# A nanobody against the iron donor protein CyaY

## The starting design and how it sits

The starting design is a 115-residue nanobody (VHH) directed at the iron donor protein CyaY from an Alphaproteobacteria bacterium. All structures and binding outcomes here are computational estimates, and none has been measured.

Target sequence, which may be one domain of the protein: MEDQAFEAIAANLLEAWAELIEDTVDVDVDCDGSVLSVELDDGRIFILNRHRPLKQLWLSSPISGASHYAWDEATQSWLGTREQGRLDTLFSDDLSTAIGEKITLTQPA

Starting binder: QVQLVESGGGLVQAGGSLRLSCAASGFTVDDYIMYWYRQAPGKEREWVAAIYQGGSYIEYADSVKGRFTISRDNAKNTVYLQMNSLKPEDTAVYYCYVSLEDDYWGQGTQVTVSA

Predicted complex (target, then binder):
């Protein structure tokens, strides 16, 4: 994957998810194109970071800990590099658990 | 201007310890993931440790887990890497790294571990 393609796909995901979470749940969301942070009312924080050297996204979850994801061209999805499955699934599940209501993060088109 | 300056490298015998420092300017270290990388001769740079924003999470590569400790002093805007139980395979140039609008790397500090 070229650096520009990684940058575009990553930035689009972070911005789209920031918007979706902010529109769906009453939590504190911040995004600057390289870092998405979601702070819950109880002070727990989810952080999704762009990691350019490996062309990955790095999630820090108060539920499941840290996990790393690479873009998979065949499935058009962010897949865990340590067999954690898909980013959208894990982040949706952890966020839903932490908030106590079902949140589904869909990948942007 | 963003700048990262590593120090604390040197020559040490196997089993010894070193503490690396990364002094940052032009941004606040607490607002970003701060990383340590290393590069052995003839190899690609490899990730070693990360400390997440606000100290919310700390992560290590498997090869250094239990031996290395990353930490941060926000008052000095500085990140540290305490390296204990050093092995010859830890010999490398160690780099501090941050991803902002662009990639920023320090100049590196040489760590050499002799048998």
């Amino acid at each position: 994957m070229e650096d520009q393609a990684f940058e575009a796909i990553a930035a689009n995901l972070l911005e789209a998810w920031a918007e979706l979470i902010e529109d769906t749940v009453d939590v504190d969301v911040d995004c600057d194109g390289s870092v998405l942070s979601v702070e819950l009312d109880d002070g727990r924080i989810f952080i999704l970071n762009r990691h350019r050297p490996l062309k990955q996204l790095w999630l820090s979850s108060p539920i499941s800990g840290a996990s790393h994801y690479a873009w998979d061209e065949a499935t058009q999805s962010w897949l865990g590099t340590r067999e954690q499955g898909r980013l959208d699934t894990l982040f949706s599940d952890d966020l839903s658990t932490a908030i106590g209501e079902k949140i589904t993060l869909t990948q942007p088109a | 201007q963003v700048q990262l300056v590593e120090s604390g490298g040197g020559l040490v015998q196997a089993g010894g310890s070193l503490r690396l420092s990364c002094a940052a300017s032009g941004f606040t270290v607490d607002d970003y993931i701060m990383y340590w990388y290393r590069q052995a001769p003839g190899k690609e740079r490899e990730w070693v440790a990360a400390i997440y924003q606000g100290g919310s999470y700390i992560e290590y590569a498997d090869s250094v887990k239990g031996r290395f400790t990353i930490s941060r002093d926000n008052a000095k805007n500085t990140v540290y890497l305490q390296m204990n139980s050093l092995k010859p395979e830890d010999t490398a140039v160690y780099y501090c790294y941050v991803s902002l609008e662009d990639d920023y790397w320090g100049q590196g500090t040489q760590v050499t571990v002799s048998a």

Numbering runs sequentially along each chain, without an antibody numbering scheme.

The binder lies across the target's strands and a short helical turn spanning Arg52 to Leu54. Binder Tyr35 and Tyr37 hydrogen-bond to target His51, while binder Tyr35 and Trp47 rest against target Trp58. CDR2 reaches from target Ile47 across Ser60 and Ala66 to Arg82. CDR3 runs along target Arg50 and Arg52, making backbone hydrogen bonds and a salt bridge from binder Asp103 to Arg52.

Each mutant is compared with the parent sequence, meaning the best design up to that point.

## The helical turn and the CDR2 face

The p.Tyr97Arg mutant is likely to bind the target far less avidly than the parent sequence. Binder Tyr97, at the base of CDR3, lies against target Pro53, a typical pairing of an aromatic ring with proline. With arginine, no reliable binding pose emerges, so its contacts are unknown. Losing the ring and adding positive charge near target Arg50 and Arg52 could both contribute.

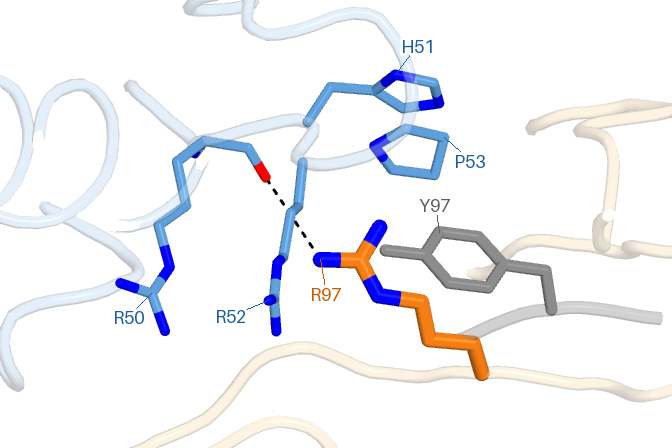
The p.Tyr97Arg edit near target Arg50, His51, Arg52 and Pro53, with the old side chain in gray, the new one in orange and target residues in blue. The close-ups each come from a single predicted structure, whose polar contacts are dashed; a bond that most other predictions lack is treated as absent in the text.

The p.Tyr57Leu form of the binder is predicted to grip the target more tightly. In CDR2, Tyr57 covers target Gly65 and Ala66, whereas leucine keeps Ala66 and trades Gly65 for Ser60. A compact, branched side chain may fit these small residues better than a long ring does. The edit joins the parent sequence.

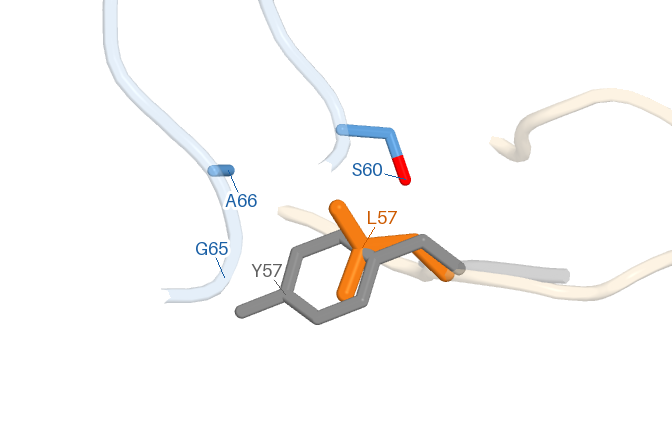
The p.Tyr57Leu edit with target Ser60, Gly65 and Ala66.

Next comes p.Tyr52Phe, whose modelled binding is weaker than that of the parent sequence. The edit removes only a hydroxyl from this CDR2 residue, and both rings sit against target Ser60. The contacts do not explain the loss, and tyrosine stays.

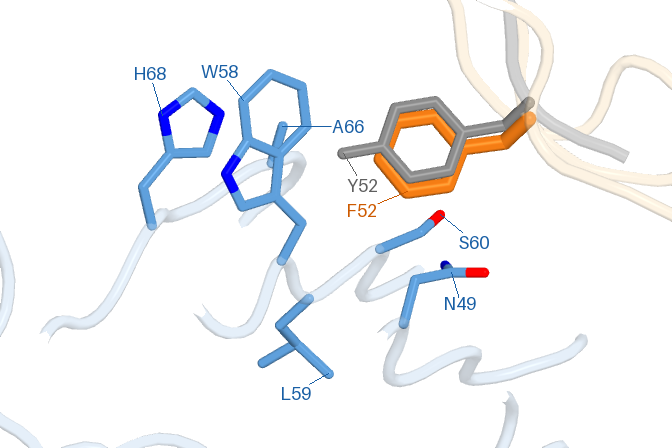
The p.Tyr52Phe edit with target Trp58, Leu59, Ser60 and Ala66.

## CDR1 at target Asn49

Applied to the parent sequence, p.Ile33Asp is predicted to disfavor binding. Binder Ile33 leans on target Asn49, and aspartate replaces that packing with a hydrogen bond. The neighboring bonds rearrange: binder Tyr35 switches from target His51 to Asn49, and binder Gln53 loses its bond to Asn49. The new bond seems not to repay the lost packing and the disturbed network, so the edit is dropped.

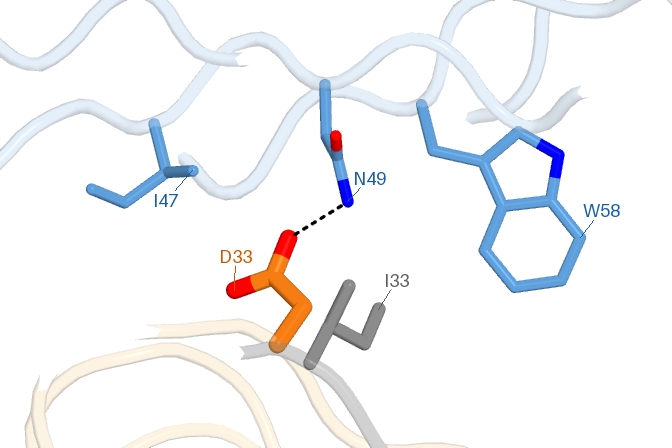
The p.Ile33Asp edit with target Ile47, Asn49 and Trp58.

The p.Ile33Gln mutant is judged about equivalent to the parent sequence in computed binding. Glutamine also hydrogen-bonds to target Asn49, but this longer, neutral side chain preserves the packing that isoleucine provides. The position apparently accepts a polar group if that packing survives. With no gain, Ile33 remains.

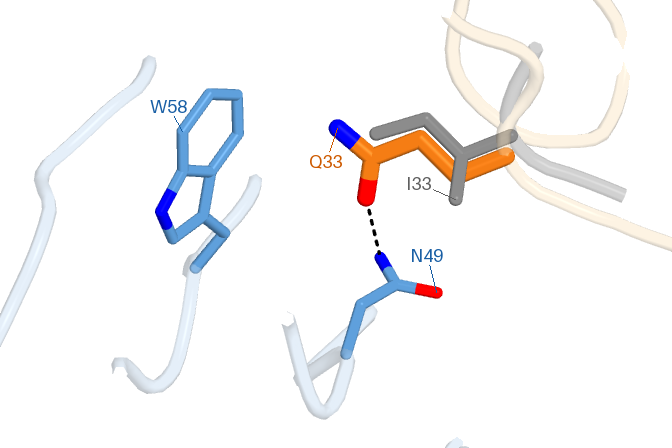
The p.Ile33Gln edit with target Asn49 and Trp58.

## The target's strands and its flanking arginines

In the p.Tyr52Met mutant, the binder's predicted hold on the target is much weaker. Methionine gives up tyrosine's contact with target Ser60 and only grazes Asn49 and Trp58. Binder Ala50 gains contact with target Trp58, but binder Glu59 loses its hydrogen bond to target His68, and binder Trp105 leaves target Pro53. A flexible chain seems a poor substitute for a flat ring here.

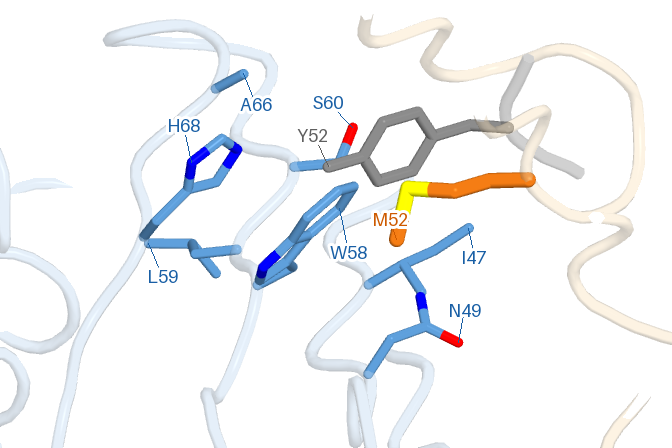
The p.Tyr52Met edit with target Asn49, Trp58, Ser60 and His68.

The p.Glu59Leu mutant is expected to bind far less avidly than the parent sequence. Glu59 in CDR2 fits against target Ala66 and His68, hydrogen-bonds to His68 and forms a salt bridge with Arg82. Leucine can make neither polar interaction, which plausibly explains the loss, although the mutant yields no trustworthy pose to inspect. Glu59 is kept.

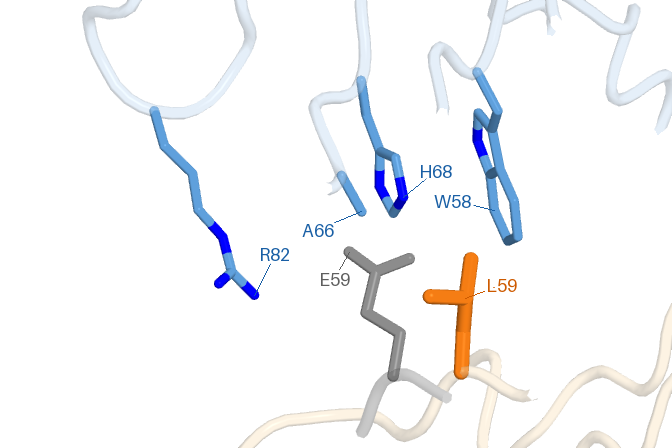
The p.Glu59Leu edit with target Trp58, Ala66, His68 and Arg82.

The p.Glu101Ser form grips the target about as tightly in the model. In the current parent sequence, Glu101 of CDR3 only brushes target Arg52, while serine bonds to it through the backbone. Such a bond needs no particular side chain, and the acidic group appears to add little. The edit is not adopted.

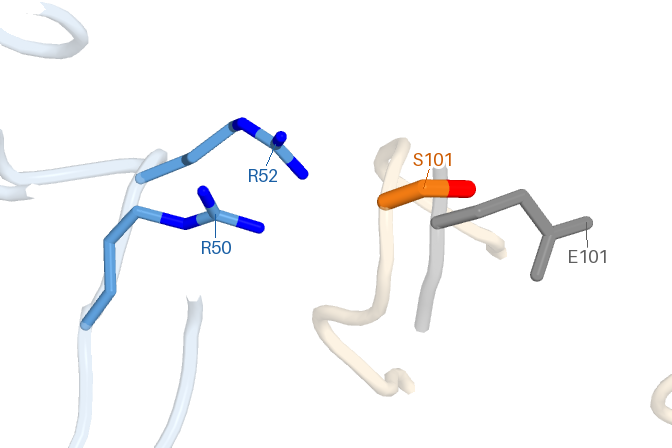
The p.Glu101Ser edit with target Arg50 and Arg52.

The next mutant combines p.Tyr52Phe, p.Gly54Arg and p.Gly55Ser in CDR2, and its predicted binding is stronger than that of the parent sequence. Where Tyr52 meets target Ser60, Phe52 spreads over Trp58, Leu59, Ser60 and Ala66. Neither glycine has a stable target contact, and their replacements make only glancing ones, Arg54 with target Ile45 and Ser55 with target Ser60.

Binder Ile33 and Ala50 also close onto target Trp58, and the backbone of binder Tyr60 bonds to target Arg82. Replacing two flexible glycines may reshape the loop and seat the ring better. Since p.Tyr52Phe alone is unfavorable, context evidently matters, but this mutant cannot apportion the credit. All three edits are carried forward.

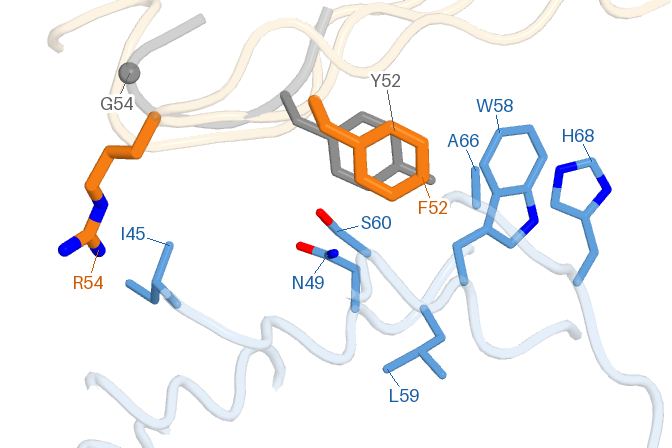
The p.Tyr52Phe and p.Gly54Arg edits with target Ile45, Trp58, Leu59, Ser60 and Ala66.

## The margins of CDR1 and CDR2

Introducing p.Asp30Gly into the parent sequence disfavors binding in the prediction. Neither residue at this CDR1 position makes lasting contact with the target. Even so, binder Phe52 loses target Leu59, and a salt bridge present in the parent, from binder Asp62 to target Arg82, disappears. Glycine may loosen the loop, but the link to those distant changes is uncertain. Asp30 stays.

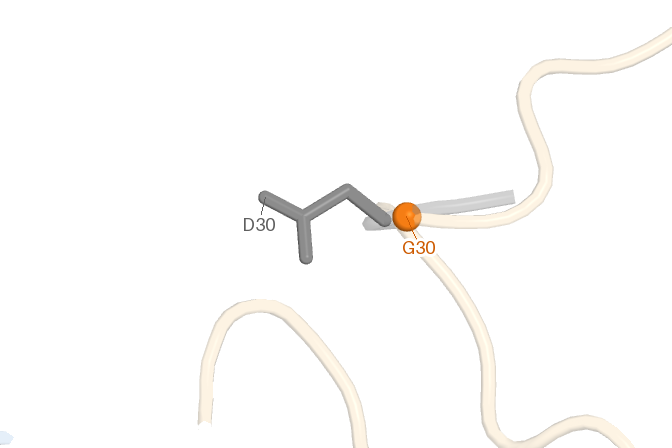
The p.Asp30Gly edit, with no target residue close enough to be drawn.

For the p.Ile58Thr mutant, computed binding is judged better than for the parent sequence. This CDR2 position lies between binder Leu57 and Glu59, and neither isoleucine nor threonine engages the target consistently. The visible gain is a hydrogen bond elsewhere, from binder Ser99 to target Arg52. Threonine suits strands and may act indirectly, though the contacts leave the cause open. It enters the parent sequence.

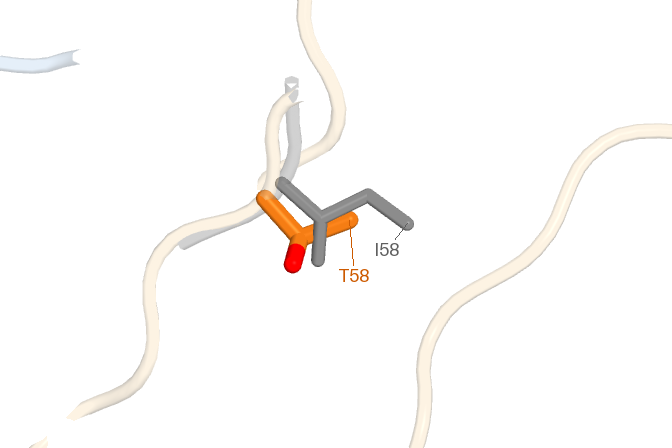
The p.Ile58Thr edit, with no target residue near enough to appear.

## CDR3 at target Arg52 and CDR2 at target Trp58

In the p.Asp102Phe mutant, the binder's modelled hold on the target is essentially unchanged. Asp102 now has only marginal contact with target Arg52, and phenylalanine bonds to it through the backbone. The ring finds no packing partner on the target, and the charge is apparently not missed. Asp102 remains.

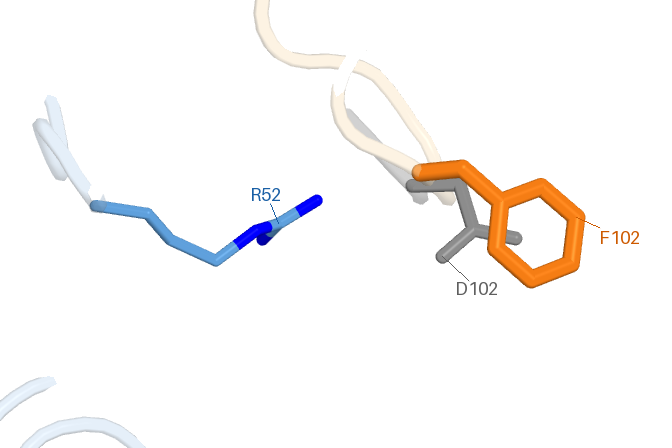
The p.Asp102Phe edit with target Arg52.

The p.Ser99Trp mutant is likely to bind much less avidly than the parent sequence. Tryptophan replaces serine's hydrogen bond to target Arg52 with one to target Ser34, and presses against Ser34, Arg50 and Arg52. Meanwhile, binder Glu59 loses its bond to target His68, binder Asp62 its salt bridge to target Arg82, and binder Tyr97 its contact with target His51. The bulky ring probably wedges the partners out of their fit, and it is discarded.

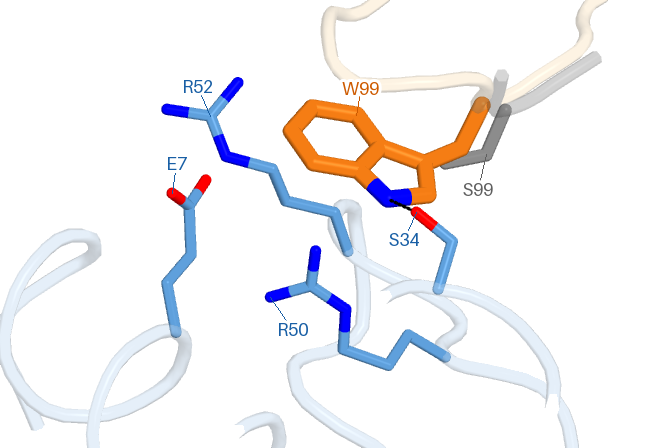
The p.Ser99Trp edit with target Glu7, Ser34, Arg50 and Arg52.

The p.Phe52Tyr form, which restores the starting residue, is predicted to grip the target less tightly. Tyrosine keeps phenylalanine's contacts with target Trp58, Ser60 and Ala66 but loses Leu59. Binder Ala50 leaves target Trp58, and binder Tyr60 and Asp62 both release target Arg82. Phenylalanine therefore contributes in this background, perhaps because the edited loop leaves less room for a hydroxyl, and it stays.

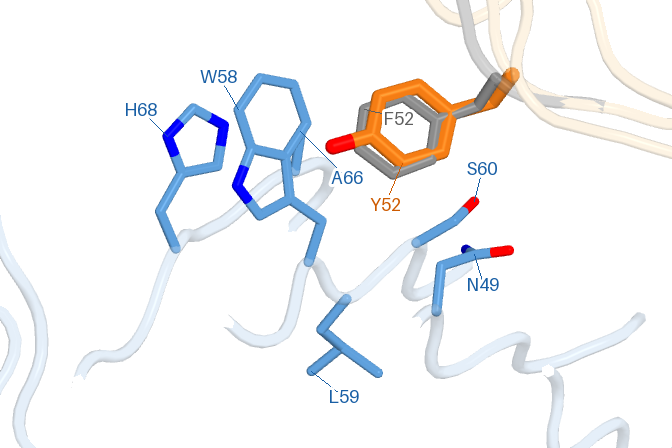
The p.Phe52Tyr edit with target Trp58, Leu59, Ser60 and Ala66.

With p.Asp102Leu, predicted binding is on par with that of the parent sequence. Leucine, like aspartate, only skims target Arg52. Acidic, aromatic and aliphatic residues all fare alike here, suggesting that this side chain matters little. The parent is unchanged.

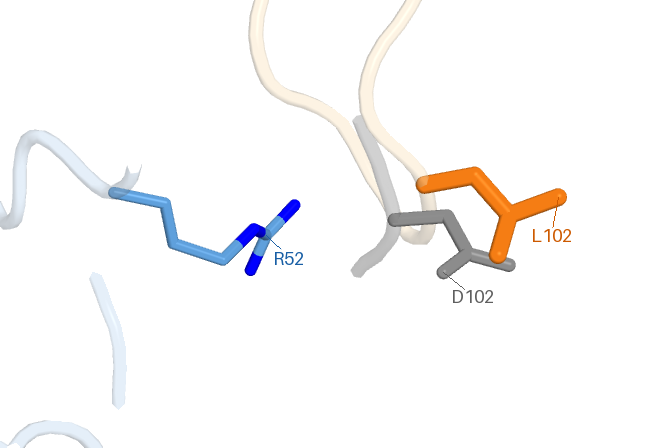
The p.Asp102Leu edit with target Arg52.

Applied to the parent sequence, p.Phe52Ser is predicted to disfavor binding strongly. Of phenylalanine's target contacts, serine keeps only Trp58, and the binder shifts position. Binder Tyr32 meets target Val35, binder Ile33 meets target His51, and binder Tyr35 bonds to the backbone of target Arg50. Binder Tyr35 and Tyr37 lose their hydrogen bonds to target His51, and Tyr35 leaves target Trp58. Serine seems too small to hold the original arrangement.

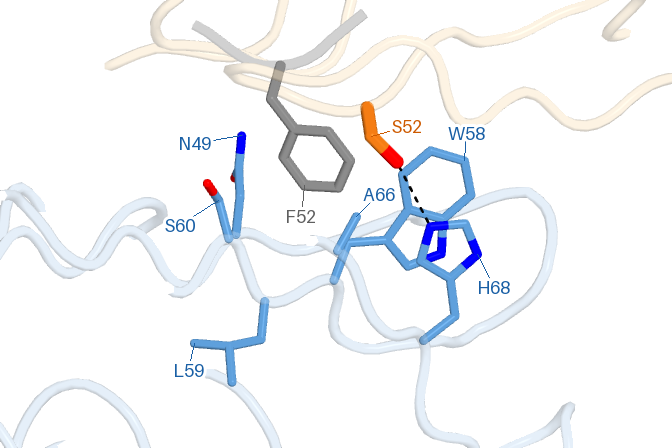
The p.Phe52Ser edit with target Asn49, Trp58, Leu59, Ser60 and Ala66.

The p.Phe52Glu mutant is judged far worse than the parent sequence in computed binding. Glutamate also retains only target Trp58, and the binder slides into a pose with the same new contacts as the serine mutant. Binder Tyr37 loses target His51 altogether, and binder Tyr35 leaves target Trp58. Burying a charge may add a cost, but the feature shared with serine and methionine is the missing aromatic ring. Phe52 is retained.

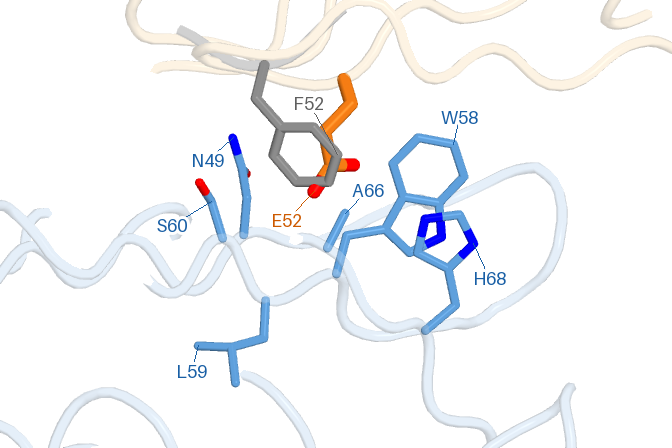
The p.Phe52Glu edit with target Asn49, Trp58, Leu59, Ser60 and Ala66.

In the p.Ser99Gly mutant, the binder's predicted hold on the target is stronger. Glycine gives up serine's hydrogen bond to target Arg52 and has no persistent target contact, while binder Ile33 loses target Trp58. These losses do not explain the gain. Glycine may let CDR3 settle more comfortably, and a preference for little bulk would also fit the tryptophan result. The edit is kept.

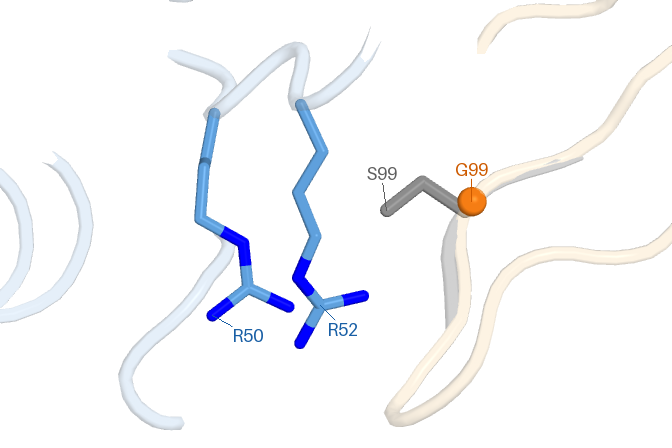
The p.Ser99Gly edit with target Arg50 and Arg52.

## The resulting interface

The best design carries p.Tyr52Phe, p.Gly54Arg, p.Gly55Ser, p.Tyr57Leu, p.Ile58Thr and p.Ser99Gly. Its predicted binding is far better than that of the starting design, and its interface is modelled with confidence. Binder Arg54 now forms a salt bridge with target Glu39. One possible strain is binder Lys65, whose positive charge lies close to target Arg82.

Best design: QVQLVESGGGLVQAGGSLRLSCAASGFTVDDYIMYWYRQAPGKEREWVAAIFQRSSLTEYADSVKGRFTISRDNAKNTVYLQMNSLKPEDTAVYYCYVGLEDDYWGQGTQVTVSA

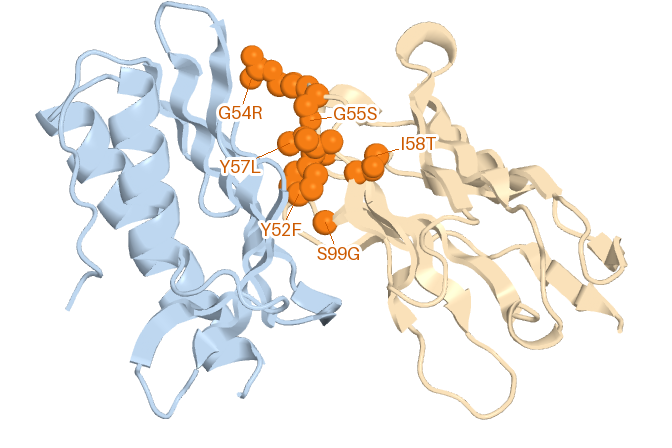
The whole final complex, with the target in pale blue, the binder in pale orange and side chains that differ from the start as orange spheres.

## What CyaY asks of a binder

The predictions favor an aromatic ring at binder position 52, over target Trp58, Leu59, Ser60 and Ala66. Phenylalanine is preferred in the edited CDR2 loop, and tyrosine in the background that retains Gly54 and Gly55. Nearby, leucine is favored over tyrosine at binder position 57, and threonine over isoleucine at 58.

They also favor keeping binder Glu59 at target His68 and Arg82, and binder Tyr97 against target Pro53. Binder Tyr35 and Tyr37 at target His51, and binder Asp103 at target Arg52, are present in both the starting and best interfaces, although no mutant tests them directly. Binder position 33 suits a side chain that packs against target Asn49, and position 99 does best with glycine. Positions 101 and 102 tolerate the replacements tried.

The binder changes to avoid, on these predictions, are a nonaromatic residue at 52, leucine at 59, arginine at 97, bulk at 99, aspartate at 33 and glycine at 30. A new local contact is worth little to this target if it disturbs the fit across the rest of the interface.